Scientist: The target is single-stranded DNA-specific exonuclease from Gammaproteobacteria: MLARGGQMFPEPLFDGHFRLLQQRLVGERHLKVMVEPVGGGPLLDGIAFNVDTALWPDNGVREVQLAYKLDINEFRGNRSLQIIIDNIWPI

The starting antibody Fv, numbered sequentially along its heavy (HC) and light (LC) chains, is: VH: QVQLQQSGAEVMKPGASVKISCKGTGYLSTNYFTEWVKQRPGHGLERIGEIAPRFGVINYNEKFRGKATFTADKSSKTAYMQLSSLTSEDSAVYYCARRPIWSDDDVYWGQGTSVTVSS VL: DVLMTQTPLSLPVSLGDQASISCRSSQSLVNILGNTDFEWYLQKPGQSPKLLIYKISDRASGVPDRFSGSGSGTDFTLKISRVEAEDLGVYYCFQSSYKPATFGGGTKLEIK

Every structure and outcome here is a computed prediction, not a laboratory measurement.

HC D104 forms salt bridges with target R24 and K32, and LC D37 with R24. Does HC D104->A/LC D37->S bind more tightly or more loosely than the start?

Colleague: Far more loosely, by prediction. The variant cannot be placed reliably. Removing both acids probably leaves this basic patch poorly compensated.

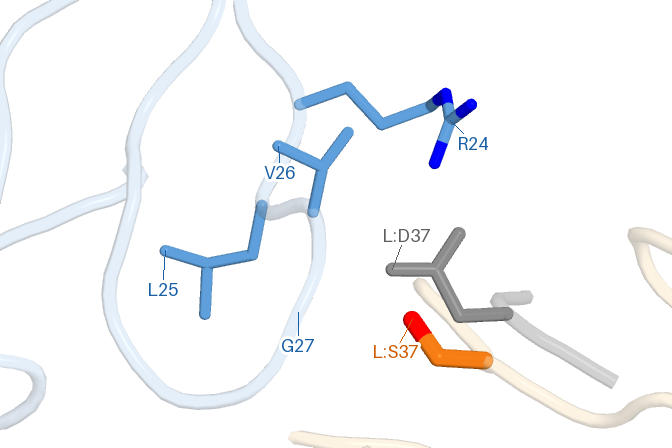
LC D37->S beside target R24 to G27, with the old side chain gray, the new orange and target residues blue. These views use one predicted model apiece and draw its polar contacts as dashes; the text counts only contacts that most of the models share.

Scientist: LC K99 lies against target E28, near the like-charged R29. Is LC D37->N/LC K99->A predicted to bind more strongly?

Colleague: Yes, and it becomes the best design so far. LC N37 hydrogen-bonds to target R24 and the L25 backbone, while LC A99 still meets E28. The hydrogen bonds, reduced repulsion or both may help.

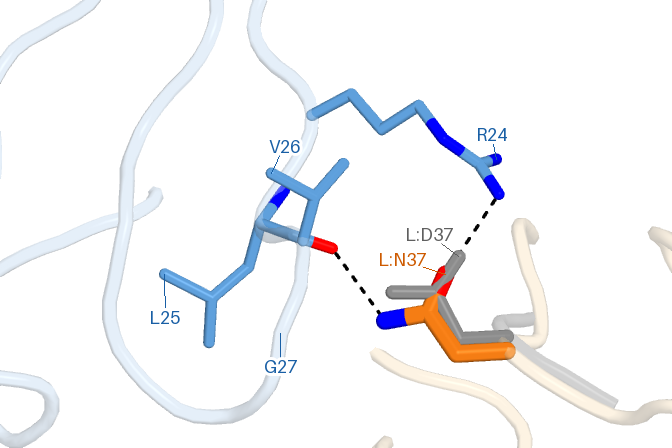
LC D37->N beside target R24 to G27.

Scientist: HC F33 rests on target H30 and F49, and LC S96 bonds backbone to backbone with E28. How does binding shift with HC F33->G/LC S96->N?

Colleague: Predicted binding shifts downward. Glycine makes no stable contact, and the LC backbone bond moves to target G27. Lost aromatic packing is a plausible cause.

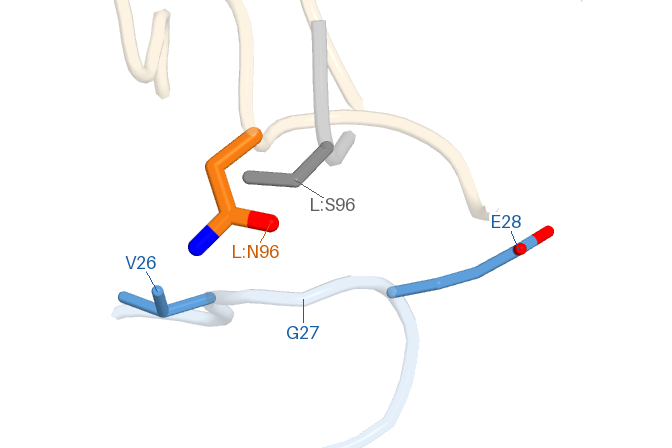
LC S96->N beside target V26, G27 and E28.

Scientist: HC T30 has no lasting contact, while HC D105 pairs with target R76. Is HC T30->D/HC D105->G a poorer binder?

Colleague: Yes, poorer as modelled. Neither new residue engages the target. The lost salt bridge, the added acid or a floppier loop could be responsible.

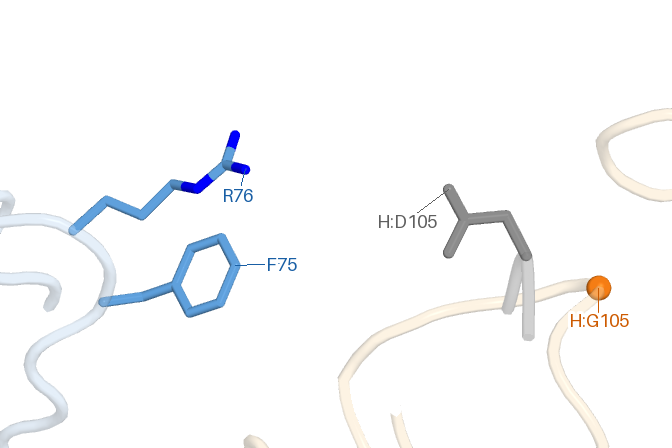
HC D105->G beside target F75 and R76.

Scientist: HC Y27 has no stable contact, and LC S97 grazes target E28. Is HC Y27->F/LC S97->P tighter or looser?

Colleague: Neither, in the prediction, so it isn't kept. HC F27 stays uninvolved. The proline meets target L25, perhaps offsetting losses such as LC N37's bond to R24.

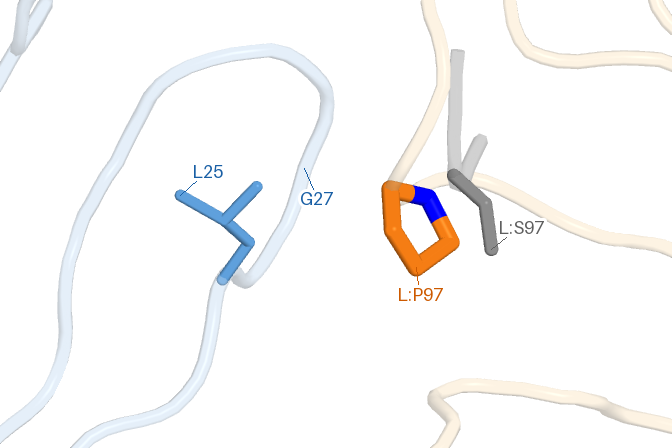
LC S97->P beside target L25 and G27.

Scientist: HC N59 leans on target R29 and hydrogen-bonds to N50, while LC A99 touches E28. Is HC N59->H/LC A99->V predicted to bind more strongly?

Colleague: No, far more weakly. Histidine hydrogen-bonds to target R29 and N50, and valine still touches E28, so the contacts don't explain the drop.

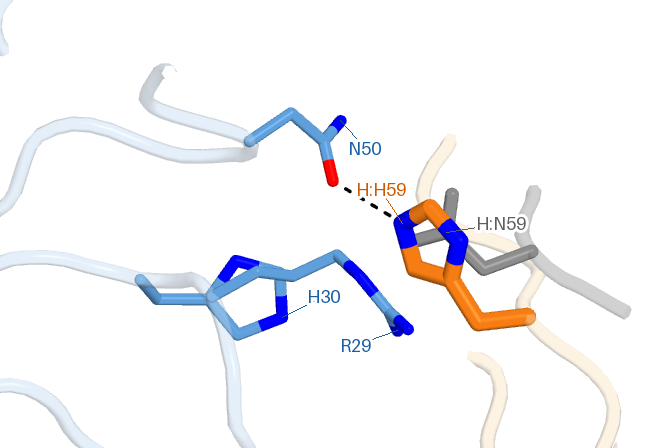
HC N59->H beside target R29, H30 and N50.

Scientist: LC L33 sits against target Q23, P57 and N59. How does binding shift with HC N59->E/LC L33->H?

Colleague: Downward, as computed. Glutamate gains a salt bridge to target R29 but loses N50. Histidine bonds to the target P57 backbone but leaves Q23 and N59. These losses, plus LC S96's backbone bond, may outweigh the gains.

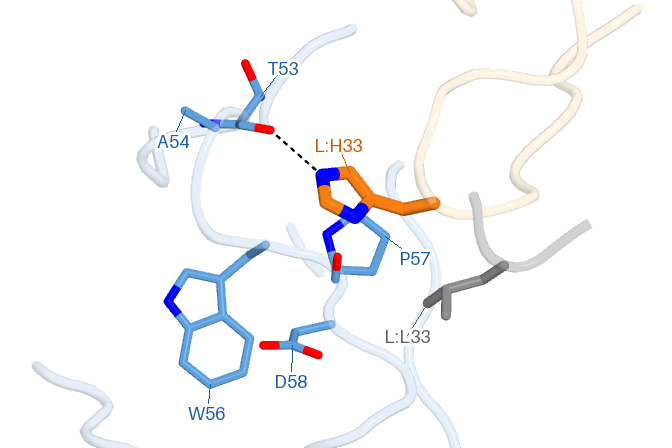
LC L33->H near target W56, P57 and D58, with the old binder overlaid on the new pose.

Scientist: HC S29 brushes target N73 and E74, and HC D105 pairs with R76. Is HC S29->Y/HC D105->W a poorer binder?

Colleague: No, it is predicted to be equivalent, and isn't kept. Tyrosine meets target F75, possibly compensating for tryptophan, which finds no partner.

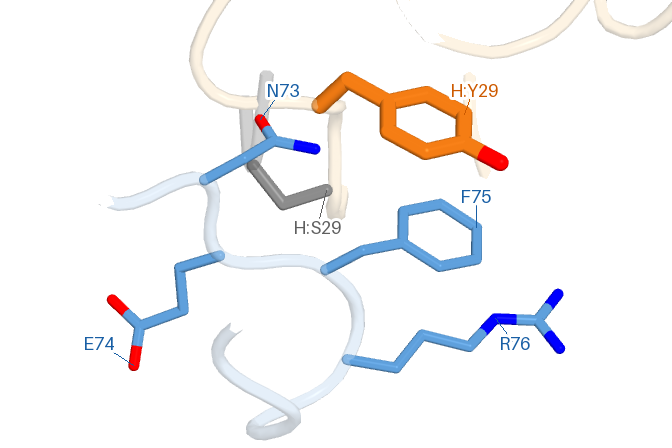
HC S29->Y beside target N73 to R76.

Scientist: HC F55 packs against target F49 and I84, and LC Y98 skims E28. Is HC F55->Y/LC Y98->K tighter or looser?

Colleague: Tighter by prediction, and both edits carry forward. Tyrosine preserves the packing and hydrogen-bonds to target D71, while HC N31 gains contacts with I72 and N73. Lysine has no steady partner, but either edit could contribute.

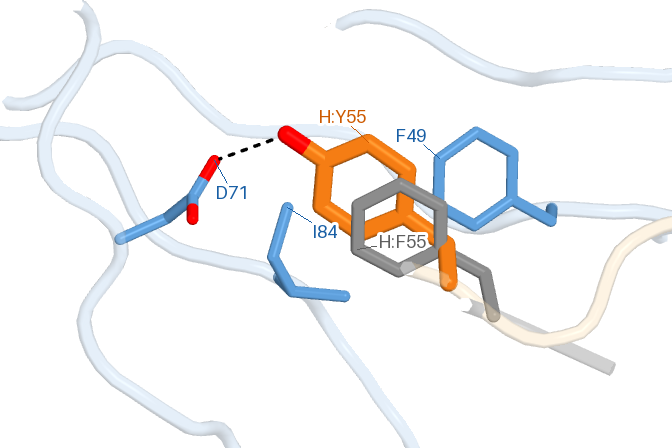
HC F55->Y beside target F49, D71 and I84.

Scientist: HC Y55 now bonds to target D71, and HC D105 still pairs with R76. Is HC Y55->F/HC D105->G predicted to bind more strongly?

Colleague: No, comparably, so the best design so far stands. Both interactions vanish, while the ring's packing stays and HC L28 and T30 gain backbone bonds. Neither hydroxyl nor salt bridge seems essential, which casts suspicion on the earlier HC T30->D.

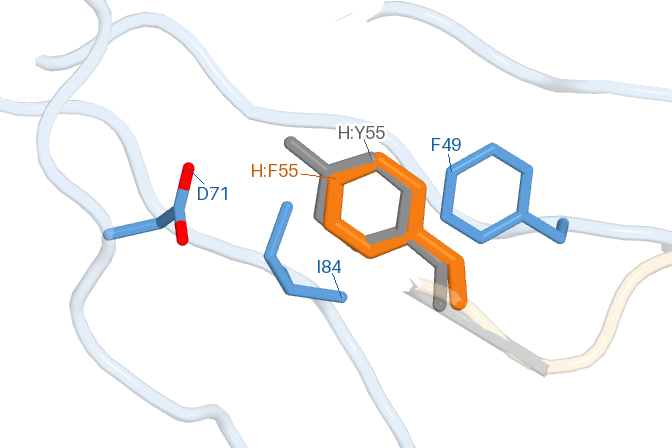
HC Y55->F beside target F49, D71 and I84.

Scientist: LC N31 only grazes target L25. How does binding shift with LC N31->D?

Colleague: Predicted binding shifts upward, and the edit is kept. Aspartate merely brushes target P57, but LC N35 and the LC T36 backbone gain hydrogen bonds to R24. It may act indirectly, settling this loop against the arginine.

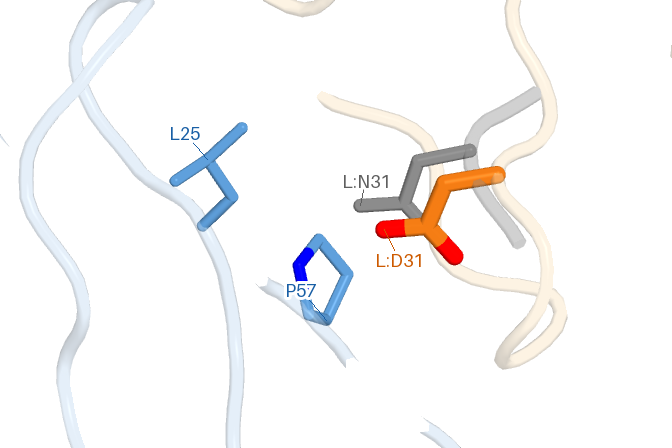
LC N31->D beside target L25 and P57.

Scientist: LC N37 hydrogen-bonds to target R24 and the L25 backbone. Is LC N37->H a poorer binder?

Colleague: Yes, far poorer as modelled. Histidine hardly reaches target V26, and LC N35 and T36 also lose their bonds to R24. The bulkier ring probably disrupts this polar network.

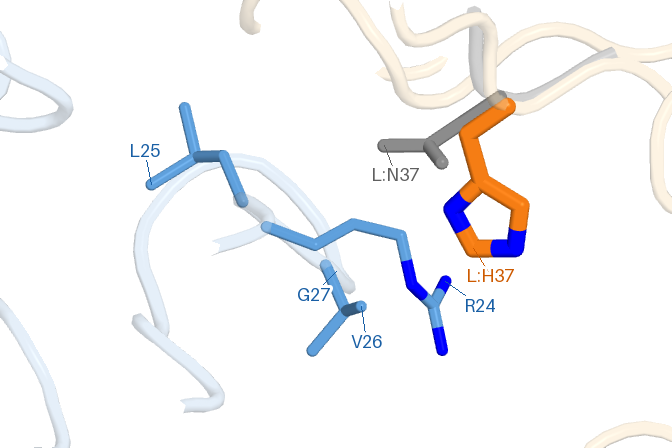
LC N37->H beside target R24 to G27.

Scientist: HC N59 hydrogen-bonds to target N50. Is HC N59->Y tighter or looser?

Colleague: Looser, by prediction. Tyrosine lies against target R29 without bonding to N50. The histidine variant keeps that bond yet also suffers, so asparagine's compact shape may matter too.

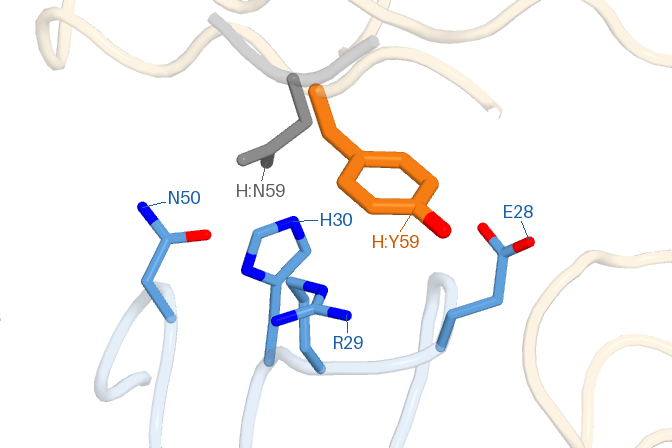
HC N59->Y beside target R29, H30 and N50.

Scientist: LC D31 brushes target P57, and LC A99 touches E28. Is LC D31->L/LC A99->R predicted to bind more strongly?

Colleague: No, more weakly. Leucine meets target L25, but LC N35 and T36 lose their bonds to R24. Arginine returns positive charge beside target R29. Either change could hurt.

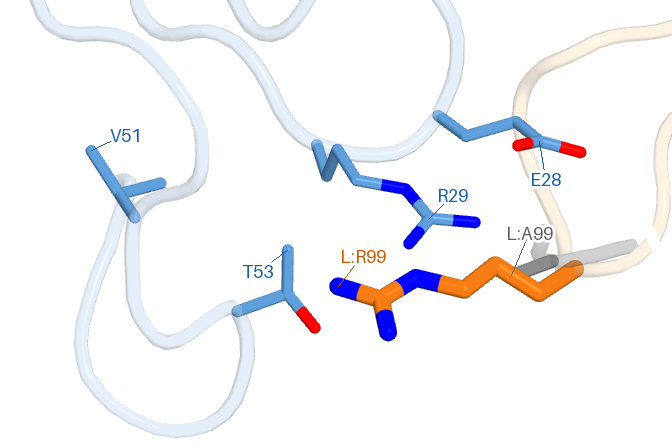
LC A99->R beside target E28 and R29.

Scientist: HC I101 touches target F49 and bonds through its backbone to K32, while LC T36's backbone bonds to R24. How does binding shift with HC I101->F/LC T36->R?

Colleague: Downward, as computed. Phenylalanine keeps those contacts and adds target I47, but arginine makes none and LC N35's bond to R24 disappears. The disturbed LC loop seems the likelier cause, though neither edit is isolated.

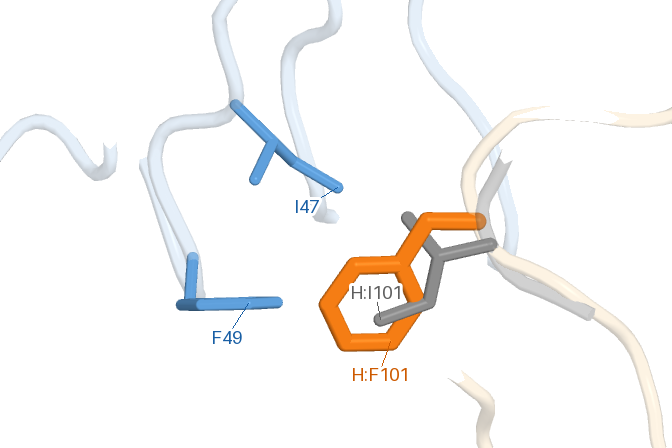
HC I101->F beside target I47 and F49.

Scientist: HC N31 hydrogen-bonds to target D71 and rests on N73. Is HC N31->H a poorer binder?

Colleague: No, equivalent by prediction, and it isn't kept. Histidine adds a bond to target N73, perhaps balanced by HC R54 losing one to the I72 backbone.

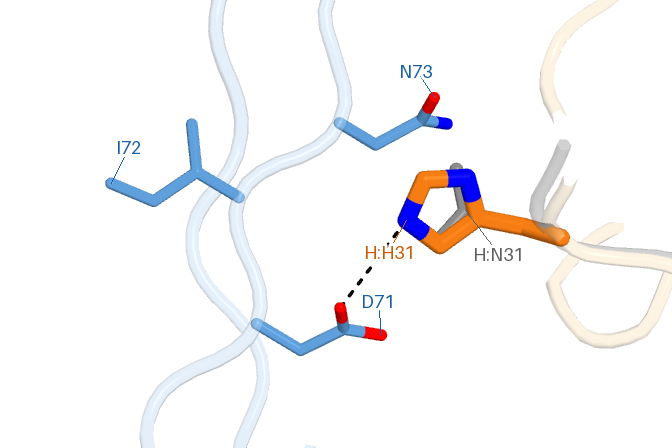
HC N31->H beside target D71, I72 and N73.

Scientist: Which design is best overall?

Colleague: The one carrying HC F55->Y/LC N31->D/LC D37->N/LC Y98->K/LC K99->A. Its interface is confidently modelled, and it is predicted to bind far better than the start: VH: QVQLQQSGAEVMKPGASVKISCKGTGYLSTNYFTEWVKQRPGHGLERIGEIAPRYGVINYNEKFRGKATFTADKSSKTAYMQLSSLTSEDSAVYYCARRPIWSDDDVYWGQGTSVTVSS VL: DVLMTQTPLSLPVSLGDQASISCRSSQSLVDILGNTNFEWYLQKPGQSPKLLIYKISDRASGVPDRFSGSGSGTDFTLKISRVEAEDLGVYYCFQSSKAPATFGGGTKLEIK

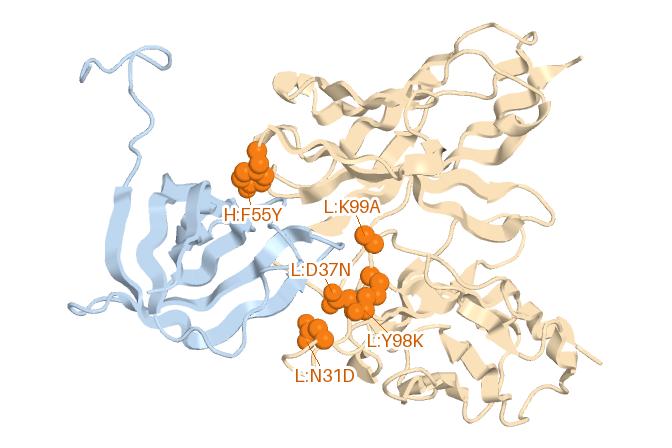
The final complex, with the target pale blue, the binder pale orange and side chains differing from the start as orange spheres.

Scientist: What does this target want from a binder?

Colleague: The predictions favor a hydrogen-bond network around target R24, made by LC N35, T36 and N37 and apparently supported by aspartate at LC 31. They also favor asparagine at HC 59 facing target N50, and a small neutral residue at LC 99 near R29.

Hydrophobic packing around target F49 comes from HC F33, V57, I101 and either tyrosine or phenylalanine at HC 55. HC W102, never edited, covers target D45 to I47. Salt bridges join HC D104 to target K32, HC R47 to E28 and HC R54 to D71.

The predictions argue against rings at LC 37 or HC 59 and against stripping both acids from the basic patch. Less certainly, because those edits come in pairs, they disfavor glycine at HC 33 and positive charge at LC 36 or 99.